Side-chain swaps in a minibinder against a Rothia antitoxin-like protein

The surface covered by the binder had two main parts: a helix bearing both hydrophobic and charged side chains, and an aromatic, leucine-rich patch bordered by aspartates near the C-terminus. It belonged to an antitoxin Xre/MbcA/ParS-like toxin-binding domain-containing protein from Rothia, of which the sequence used may be a single domain.

Target sequence: MNTEAFLHRVLKPVHEHIEALIKTGNITADESRAHDLSFTLLAAVQKHLKDYKEPESALSIIGDLYSTAATCEYLGGITRQALNDRINKHTILRLKDGAGRNGYPIFQFSNGTVDTNIQQIIQTLLDGHFSEWQTALWITSPSLMYNGASPLEYLRTSPKHFGQVLAHAENDVNDLYANS

Starting minibinder, 93 residues: MSPRKRSLILRRRFIRFELIEFLAQHPDASVETLLDRLEELFLSYSRSEEEKREARRSLRNIRRTFEELDGDKDDFFFLVSFFFGKEEEEFLS

Folding the sequences together gives this model.
Amino acid sequence: MNTEAFLHRVLKPVHEHIEALIKTGNITADESRAHDLSFTLLAAVQKHLKDYKEPESALSIIGDLYSTAATCEYLGGITRQALNDRINKHTILRLKDGAGRNGYPIFQFSNGTVDTNIQQIIQTLLDGHFSEWQTALWITSPSLMYNGASPLEYLRTSPKHFGQVLAHAENDVNDLYANS
Amino acid sequence: MSPRKRSLILRRRFIRFELIEFLAQHPDASVETLLDRLEELFLSYSRSEEEKREARRSLRNIRRTFEELDGDKDDFFFLVSFFFGKEEEEFLS
């Protein structure tokens, strides 16, 4: 089935039904109604595109987490006290869920340690009073500044990008709470 | 882009971050609870009465659309992202 035939098959019943609603006076055909109805139809189309967009959840954006025990082991068998010191110094990112369980985003780890560039971004954001969750989401969420790539993806494209991503983090820290 | 528009885009991006965090902290939250949280966040990030009026207008549109679709949690995040994305796109064009 070609594109035109498919679109006609899908849209014709919708068109005819809306025409009928206007003719019976159930919808007023004005610009405000057209705007609202077009958004409703677009949202319905997106709802039926299961493969187009996975449900947005924290883990679908941030990726996998290590447990506390796995993190300690990954970092060379460090103690839980050493891990807590790193959390308090903002040199490792820890997330807590609603049950108080700790998870450590895997994206920060490389070669048995925390990646130095990612660690510096984490520290800049946390020192700038972003929450742990805001920090993780800032690093991993797509941004128009990077043409739909995340800061993490952009960092991983080239080591030359670090200075730009760090400056962006510093600017957002300053701008989010400006005039508050 | 003006400093006000840039700040507004940034604040709306962080509202979305806080909603994602809220659901991670409250995985059983109802859609109604998420909509109430969204309202709280819009108002807390508003810096003026004009911005509060704009936020309330956006909230009414989101609530109405969501009720018309009888939407679930996945629809909630999609609709919020759609409304924020449209506003950002208008500022950049």
């Amino acid at each position: 089935m070609n594109t035109e035939a498919f679109l006609h098959r899908v849209l014709k019943p919708v068109h005819e039904h809306i025409e009928a609603l206007i003719k019976t006076g159930n919808i007023t055909a004005d610009e405000s109604r057209a705007h609202d109805l077009s958004f409703t139809l677009l949202a319905a189309v997106q709802k039926h595109l299961k493969d187009y967009k996975e449900p947005e959840s924290a883990l679908s954006i941030i990726g996998d987490l290590y447990s506390t025990a796995a993190t300690c082991e990954y970092l060379g068998g460090i103690t839980r006290q050493a891990l807590n010191d790193r959390i308090n110094k903002h040199t490792i990112l820890r997330l807590k869920d609603g049950a108080g369980r700790n998870g450590y985003p895997i994206f920060q780890f490389s070669n048995g340690t925390v990646d130095t560039n990612i660690q510096q971004i984490i520290q800049t954001l946390l020192d700038g009073h972003f929450s742990e969750w805001q920090t993780a989401l800032w690093i991993t969420s797509p941004s128009l500044m990077y043409n739909g790539a995340s800061p993490l993806e952009y960092l991983r494209t080239s080591p030359k990008h670090f200075g730009q991503v760090l400056a962006h983090a510093e600017n957002d820290v300053n701008d989010l709470y400006a005039n508050s | 882009m003006s400093p006000r528009k840039r700040s507004l885009i940034l604040r709306r991006r962080f509202i979305r971050f806080e909603l994602i965090e809220f659901l991670a902290q409250h995985p059983d939250a109802s859609v109604e609870t998420l909509l109430d949280r969204l309202e709280e966040l819009f108002l807390s990030y508003s810096r003026s009465e004009e911005e509060k009026r704009e936020a309330r207008r956006s909230l009414r549109n989101i609530r109405r659309t969501f009720e018309e679709l009888d939407g679930d949690k996945d629809d909630f995040f999609f609709l919020v992202s759609f409304f924020f994305g449209k506003e950002e796109e208008e500022f950049l064009s």

The binder's first helix lay across the aromatic patch, while its third and fourth helices met the target helix that carries Asp36, Phe39 and Lys47. Every structure and effect described here was computed, and binding was never measured. Each variant was compared with the parent sequence, meaning the best design up to that point. Swapped residues always belong to the binder.

Variant 1. Leucine went in place of Gln25, which had hydrogen-bonded to the target backbone at Lys96 and Gly98, and leucine in place of Phe78, which had rested against target Ala43 and Gln46. The variant came out ahead in the prediction and became the parent sequence. Leu25 kept only a contact with target Asp97, and Leu78 met target Lys50. The glutamine's hydrogen bonds were apparently dispensable, but the contacts did not explain the gain or reveal which swap supplied it.

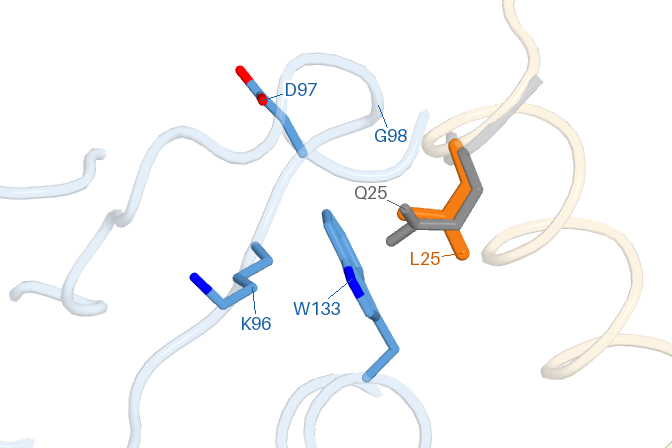
Leucine (orange) in place of Gln25 (gray), with target Lys96, Asp97, Gly98 and Trp133 in blue. Each close-up shows one of several predicted models, with close polar atoms joined by dashes; the text follows the consensus of the predictions, so the two can differ.

Variant 2. The swaps were phenylalanine in place of Asn61, which hydrogen-bonded to target Asp36 and touched Phe39, and phenylalanine in place of Leu69, which lay against target Ala43, Ala44 and Lys47. The predicted effect was strongly negative, and neither was kept. Phe61 touched the same partners without the hydrogen bond, and Phe69 lost Ala44. An aromatic ring is probably a poor substitute for an amide beside a carboxylate.

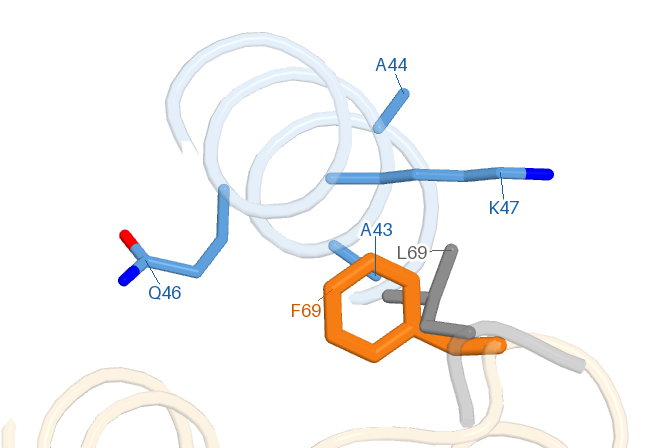
Phenylalanine in place of Leu69, beside target Ala43, Ala44, Gln46 and Lys47.

Variant 3. Phenylalanine in place of Leu69, over the same target alanines and lysine, was paired with leucine in place of Phe77, which had no stable partner. This was predicted to weaken binding, so the parent sequence stood. Phe69 met target Thr40 and Ala44 and made a backbone hydrogen bond to Lys47, while Leu77 reached target Glu56. Binder Glu88 left target Leu144, but the contacts offered no clear cause.

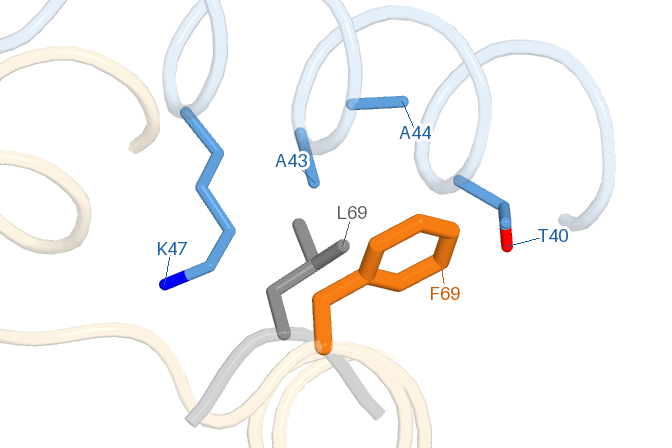
Phenylalanine in place of Leu69, with target Thr40, Ala43, Ala44 and Lys47.

Variant 4. Leucine was put in place of Asp74, a neighbour of target Pro55, and isoleucine in place of Phe83, a neighbour of target Phe39. The variant was expected to be a weaker binder and was dropped. Both contacts survived and Leu74 added target Lys50, but binder Arg47 lost its hydrogen bond to the backbone of target Leu176. Removing an acid near a lysine, or breaking up an aromatic pair, may have contributed.

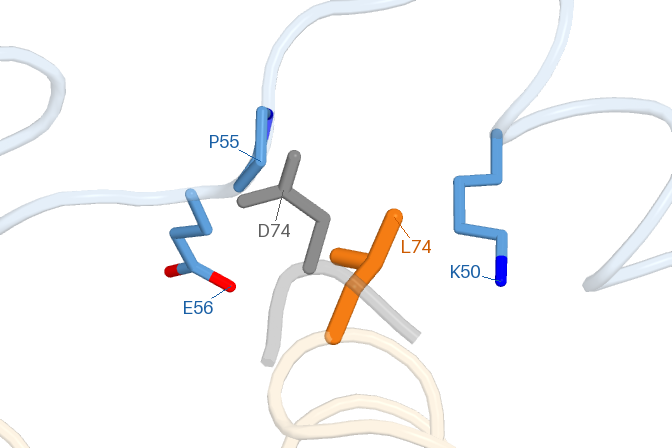
Leucine in place of Asp74, near target Lys50, Pro55 and Glu56.

Variant 5. This variant had phenylalanine in place of Arg16, the salt-bridge partner of target Glu56, and serine in place of Asp74, beside target Pro55. It came out about level in the prediction, and the parent sequence was retained. Phe16 only grazed Glu56, while Ser74 hydrogen-bonded to target Lys50 and binder Arg64 to target Thr40. Either the salt bridge mattered little or the new bonds made up for it.

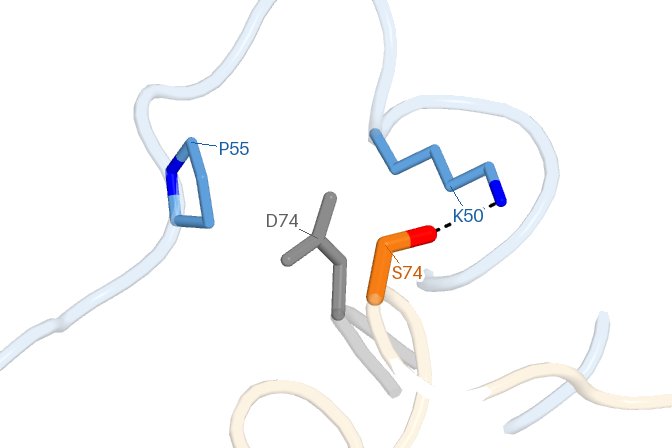
Serine in place of Asp74, with target Lys50 and Pro55.

Variant 6. Lysine went in place of Leu25, which touched target Asp97, and isoleucine in place of Phe82, which touched target Leu42 and Gln46. The pair was predicted to strengthen binding and was carried into the parent sequence. Lys25 lay against target Asp97, Gly98 and Trp133, and Ile82 settled among target Phe39, Leu42, Ala43 and Gln46. Binder Ser7, Tyr45 and Asn61 also gained hydrogen bonds. The smaller, branched isoleucine may have let the helices sit together better, and lysine may have suited the nearby acid, though neither was tested alone.

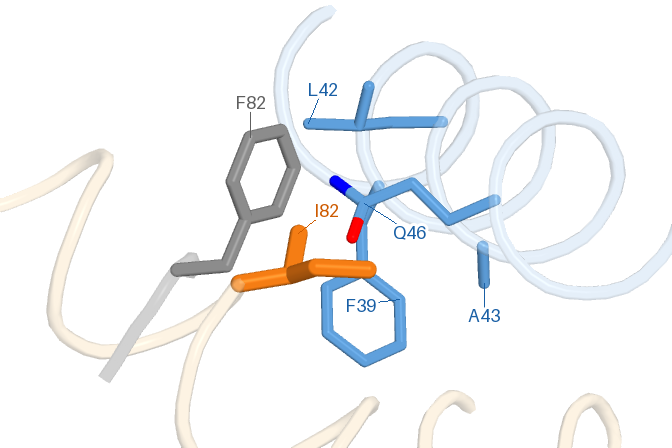
Isoleucine in place of Phe82, among target Phe39, Leu42, Ala43 and Gln46.

Variant 7. Phenylalanine in place of Leu69, which now touched target Lys47 and made a backbone hydrogen bond to it, came with glutamate in place of Lys86, which leaned on target His35 and hydrogen-bonded to Ser38. The variant came out behind in the prediction and was set aside. Neither new residue held a contact, and the binder shifted on the target. One or both old residues may have helped to position it.

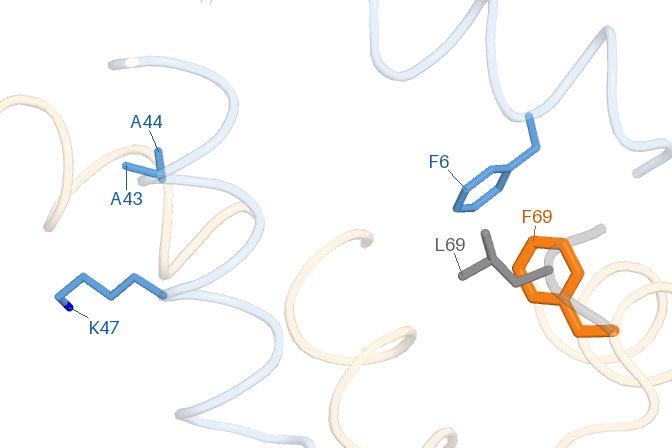
Phenylalanine in place of Leu69, with target Phe6, Ala43, Ala44 and Lys47.

Variant 8. Phenylalanine was put in place of both Leu69, at target Lys47, and Ile82, among target Phe39, Leu42, Ala43 and Gln46. The result was expected to be a much weaker binder and was discarded. Phe69 touched Ala43 and Lys47 without the backbone hydrogen bond, and Phe82 kept only Phe39 and Leu42. Binder Asn61 and Thr65 lost hydrogen bonds to the same target helix, suggesting that the added bulk disturbed the fit along it.

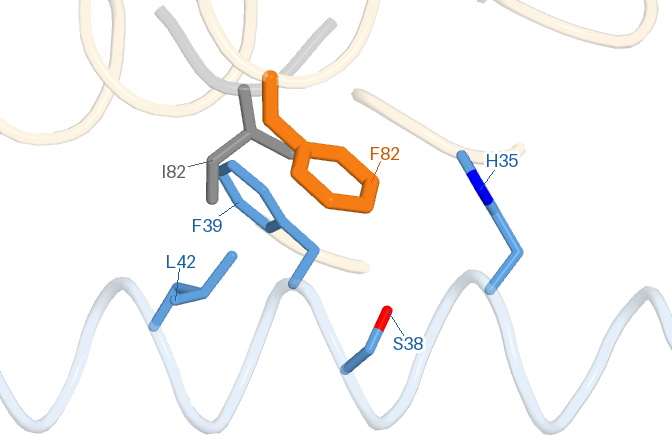
Phenylalanine in place of Ile82, near target His35, Ser38, Phe39 and Leu42, with the old binder overlaid on the new pose.

Variant 9. Arginine went in place of Leu10, which nestled against target Asp172, Asp175 and Leu176, and glutamate in place of Arg57, which touched target Ser32 and formed a salt bridge with Asp36. The predicted effect was negative, leaving the parent sequence unchanged. Arg10 formed salt bridges with Asp172 and Asp175, but Glu57 brought a negative charge close to Asp36. That repulsion, along with hydrogen bonds lost by binder Ser7 and Asn61, plausibly outweighed any benefit.

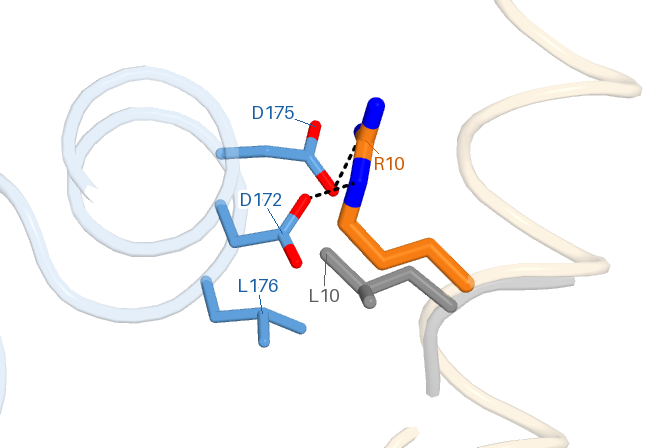
Arginine in place of Leu10, beside target Asp172, Asp175 and Leu176.

Variant 10. Phenylalanine in place of both Asn61 and Leu69 was tried on the current parent sequence, where they were hydrogen-bonded to target Asp36 and Lys47, respectively. The swaps were predicted to weaken binding and were not kept. Phe61 lay against target Asp36 and Phe39, and Phe69 against Ala43 alone. Both hydrogen bonds vanished, as did those from binder Thr65 and Asp75, and the new packing seemingly failed to compensate.

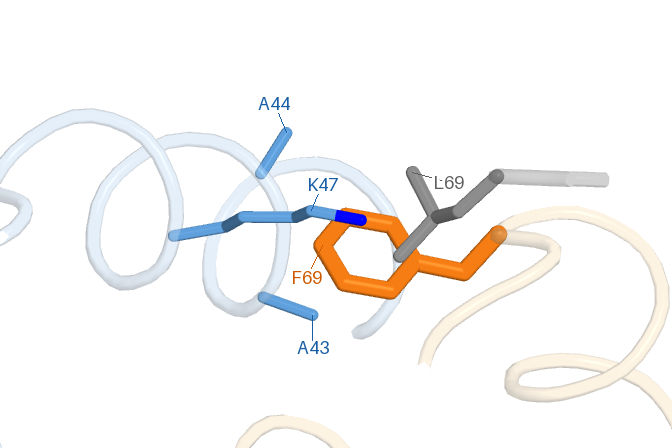
Phenylalanine in place of Leu69, next to target Ala43, Ala44 and Lys47.

Variant 11. The swaps were phenylalanine in place of Arg11, which just brushed target Leu176, and isoleucine in place of Phe91, which had no lasting target contact. The variant came out far behind in the prediction and was dropped. Phe11 rested on Leu176 and Ile91 found no partner, while binder Ser7, Arg16 and Lys25 lost interactions elsewhere. The local contacts did not explain so large a fall, so the effect may have been indirect.

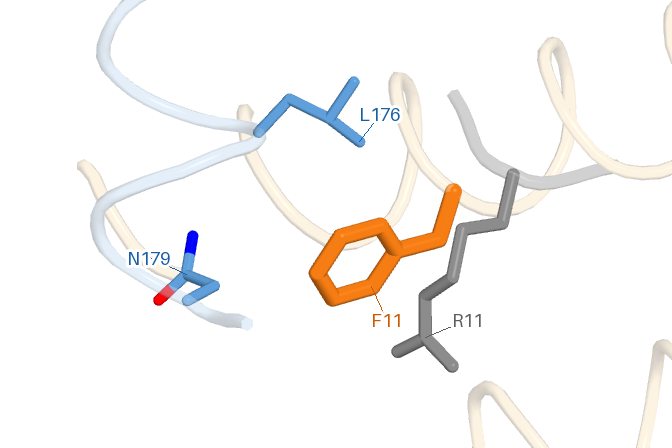
Phenylalanine in place of Arg11, near target Leu176 and Asn179.

Variant 12. Threonine was put in place of Lys25, which touched target Asp97, Gly98 and Trp133, and methionine in place of Asp74, by now without a regular partner. The predicted effect was negative, and the parent sequence stayed. Thr25 kept the same neighbours, while Met74 skimmed target Lys53, Glu54 and Pro55. The contacts gave no obvious reason, although losing the positive charge near Asp97 could have mattered.

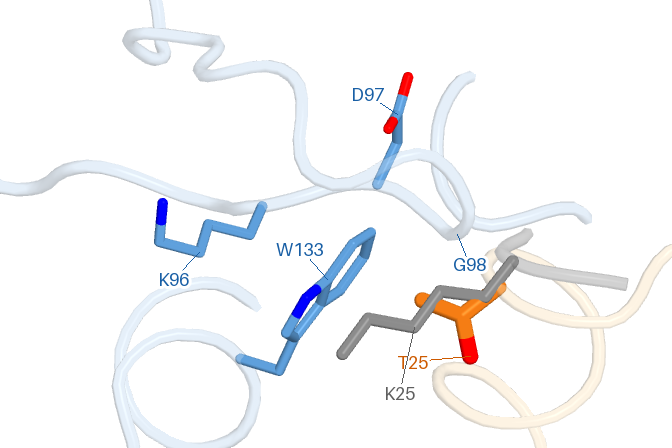
Threonine in place of Lys25, with target Lys96, Asp97, Gly98 and Trp133.

Variant 13. Glutamate went in place of Arg11, at the fringe of target Leu176, and aspartate in place of Arg47, a loop residue that lay against target Tyr177 and hydrogen-bonded to the backbone of Leu176 and Ala178. This was predicted to weaken binding greatly and was not carried forward. Neither acid engaged the target, and binder Ser7, Arg13 and Arg16 lost polar contacts. Aspartate cannot donate hydrogen bonds as arginine does, and the target's nearby aspartates may have repelled both acids.

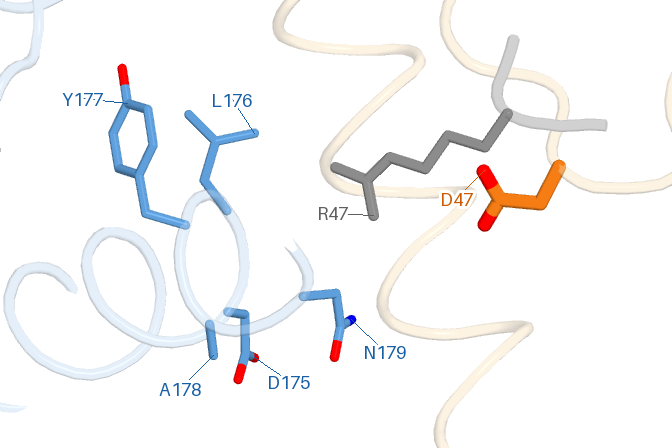
Aspartate in place of Arg47, alongside target Asp175 through Asn179.

Variant 14. Glutamate in place of Arg13, which hydrogen-bonded to the target backbone at Ser141 and Pro142, accompanied asparagine in place of Asp75, which made a salt bridge with target Lys47 and a hydrogen bond with Tyr52. A much weaker binder was expected, and the variant was discarded. Both positions lost their contacts and the binder moved. Backbone carbonyls need a donor and lysine favors an acid, so either swap could have removed an anchor.

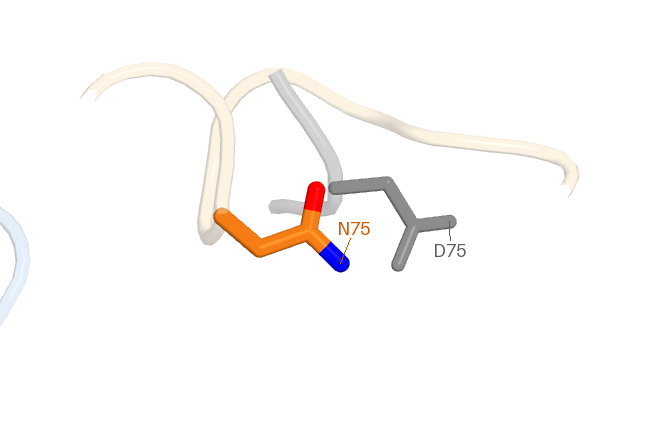
Asparagine in place of Asp75, with the old binder overlaid on the new pose and no target residue near enough to draw.

Variant 15. Phenylalanine returned in place of Leu78, now against target Gln46, Lys47 and Tyr52, and in place of Ile82, against target Phe39, Leu42, Ala43 and Gln46. The predicted effect was strongly negative, so the aliphatic residues stayed. Phe78 retained only Gln46 and Phe82 only Leu42, and binder Asp75 lost its bond to Tyr52. In keeping with variants 1, 6 and 8, large rings seemed to fit this stretch poorly.

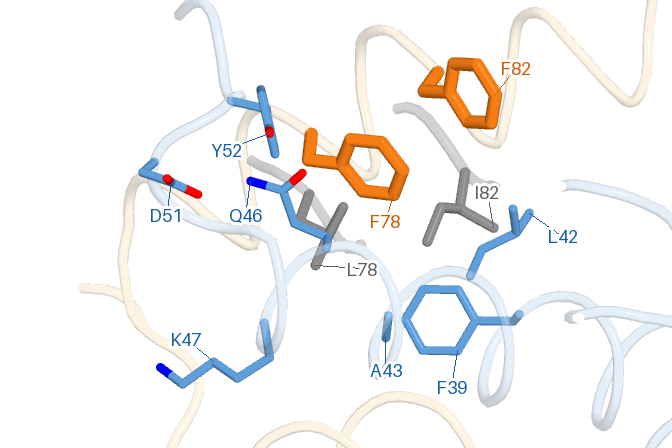
Phenylalanine in place of Leu78 and Ile82, facing target Phe39, Leu42, Ala43, Gln46, Lys47 and Tyr52.

Variant 16. Leucine was put in place of Phe14, which sat among target Phe130, Gln134, Trp138 and Leu176, and aspartate in place of Arg47, which held the target's C-terminal tail. The variant came out behind in the prediction and was not kept. Leu14 no longer reached Trp138, and Asp47 merely grazed target Asn179. Reduced aromatic packing, the missing hydrogen bonds to the tail, or both were likely responsible.

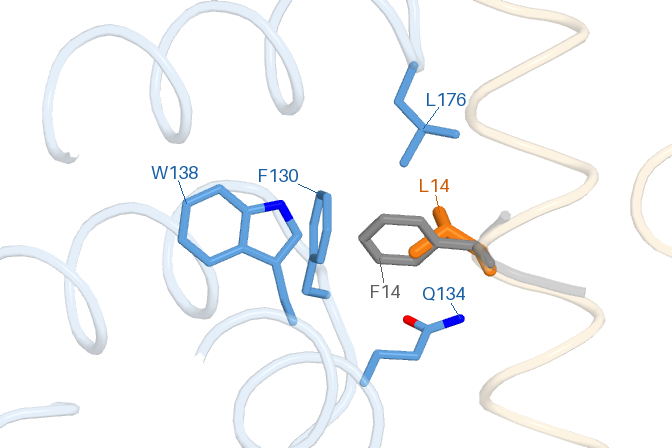
Leucine in place of Phe14, among target Phe130, Gln134, Trp138 and Leu176.

Variant 17. Glutamate went in place of Arg57, the salt-bridge partner of target Asp36, and alanine in place of Asn61, which hydrogen-bonded to that aspartate's backbone. The pair was predicted to weaken binding and was dropped. Neither new residue maintained a contact, and binder Thr65 and Leu69 lost packing farther along the helix. Releasing Asp36 probably loosened this edge of the interface.

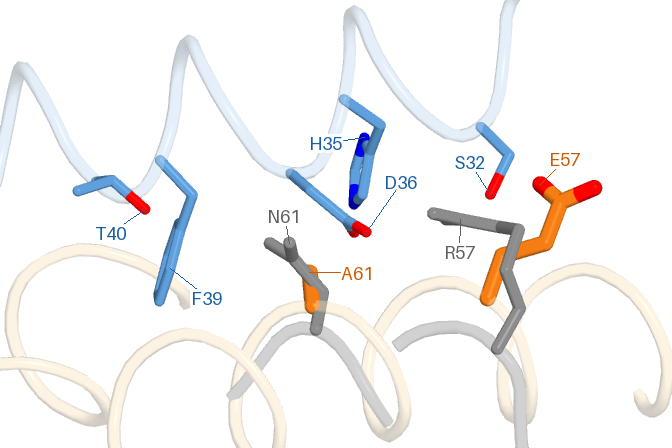
Alanine in place of Asn61 and glutamate in place of Arg57, with target Ser32, His35, Asp36, Phe39 and Thr40.

The best design overall was variant 6, with lysine in place of Gln25, leucine in place of Phe78 and isoleucine in place of Phe82. It came out far ahead of the starting design in the prediction, and its interface was modelled with confidence.

Final sequence: MSPRKRSLILRRRFIRFELIEFLAKHPDASVETLLDRLEELFLSYSRSEEEKREARRSLRNIRRTFEELDGDKDDFFLLVSIFFGKEEEEFLS

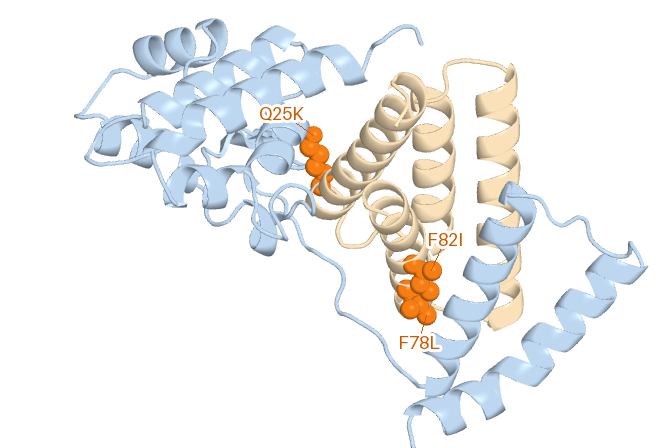
The final complex, with the target in pale blue, the binder in pale orange and the side chains that differ from the start as orange spheres.

Because swaps always came in pairs, preferences at single positions remain inferences. Against the target helix around Phe39 and Gln46, the predictions favored aliphatic side chains on the binder: Leu69, Leu78 and Ile82. Around these they favored matched polar partners, with binder Arg57 and Asn61 at target Asp36, binder Asp75 at target Lys47 and Tyr52, and binder Lys86 at target Ser38.

On the other half of the surface, they favored an aromatic ring at binder position 14, lysine at 25, and arginines at 13 and 47 to donate hydrogen bonds to the target backbone. Binder Leu10, Phe17 and Ile20 supplied further hydrophobic packing, though the last two were never varied. The predictions argued against phenylalanine at binder positions 11, 61, 69, 78 and 82, against hydrophobic residues at 74, against neutralizing Asp75, and against acids in place of the basic residues at 11, 13, 47, 57 and 86.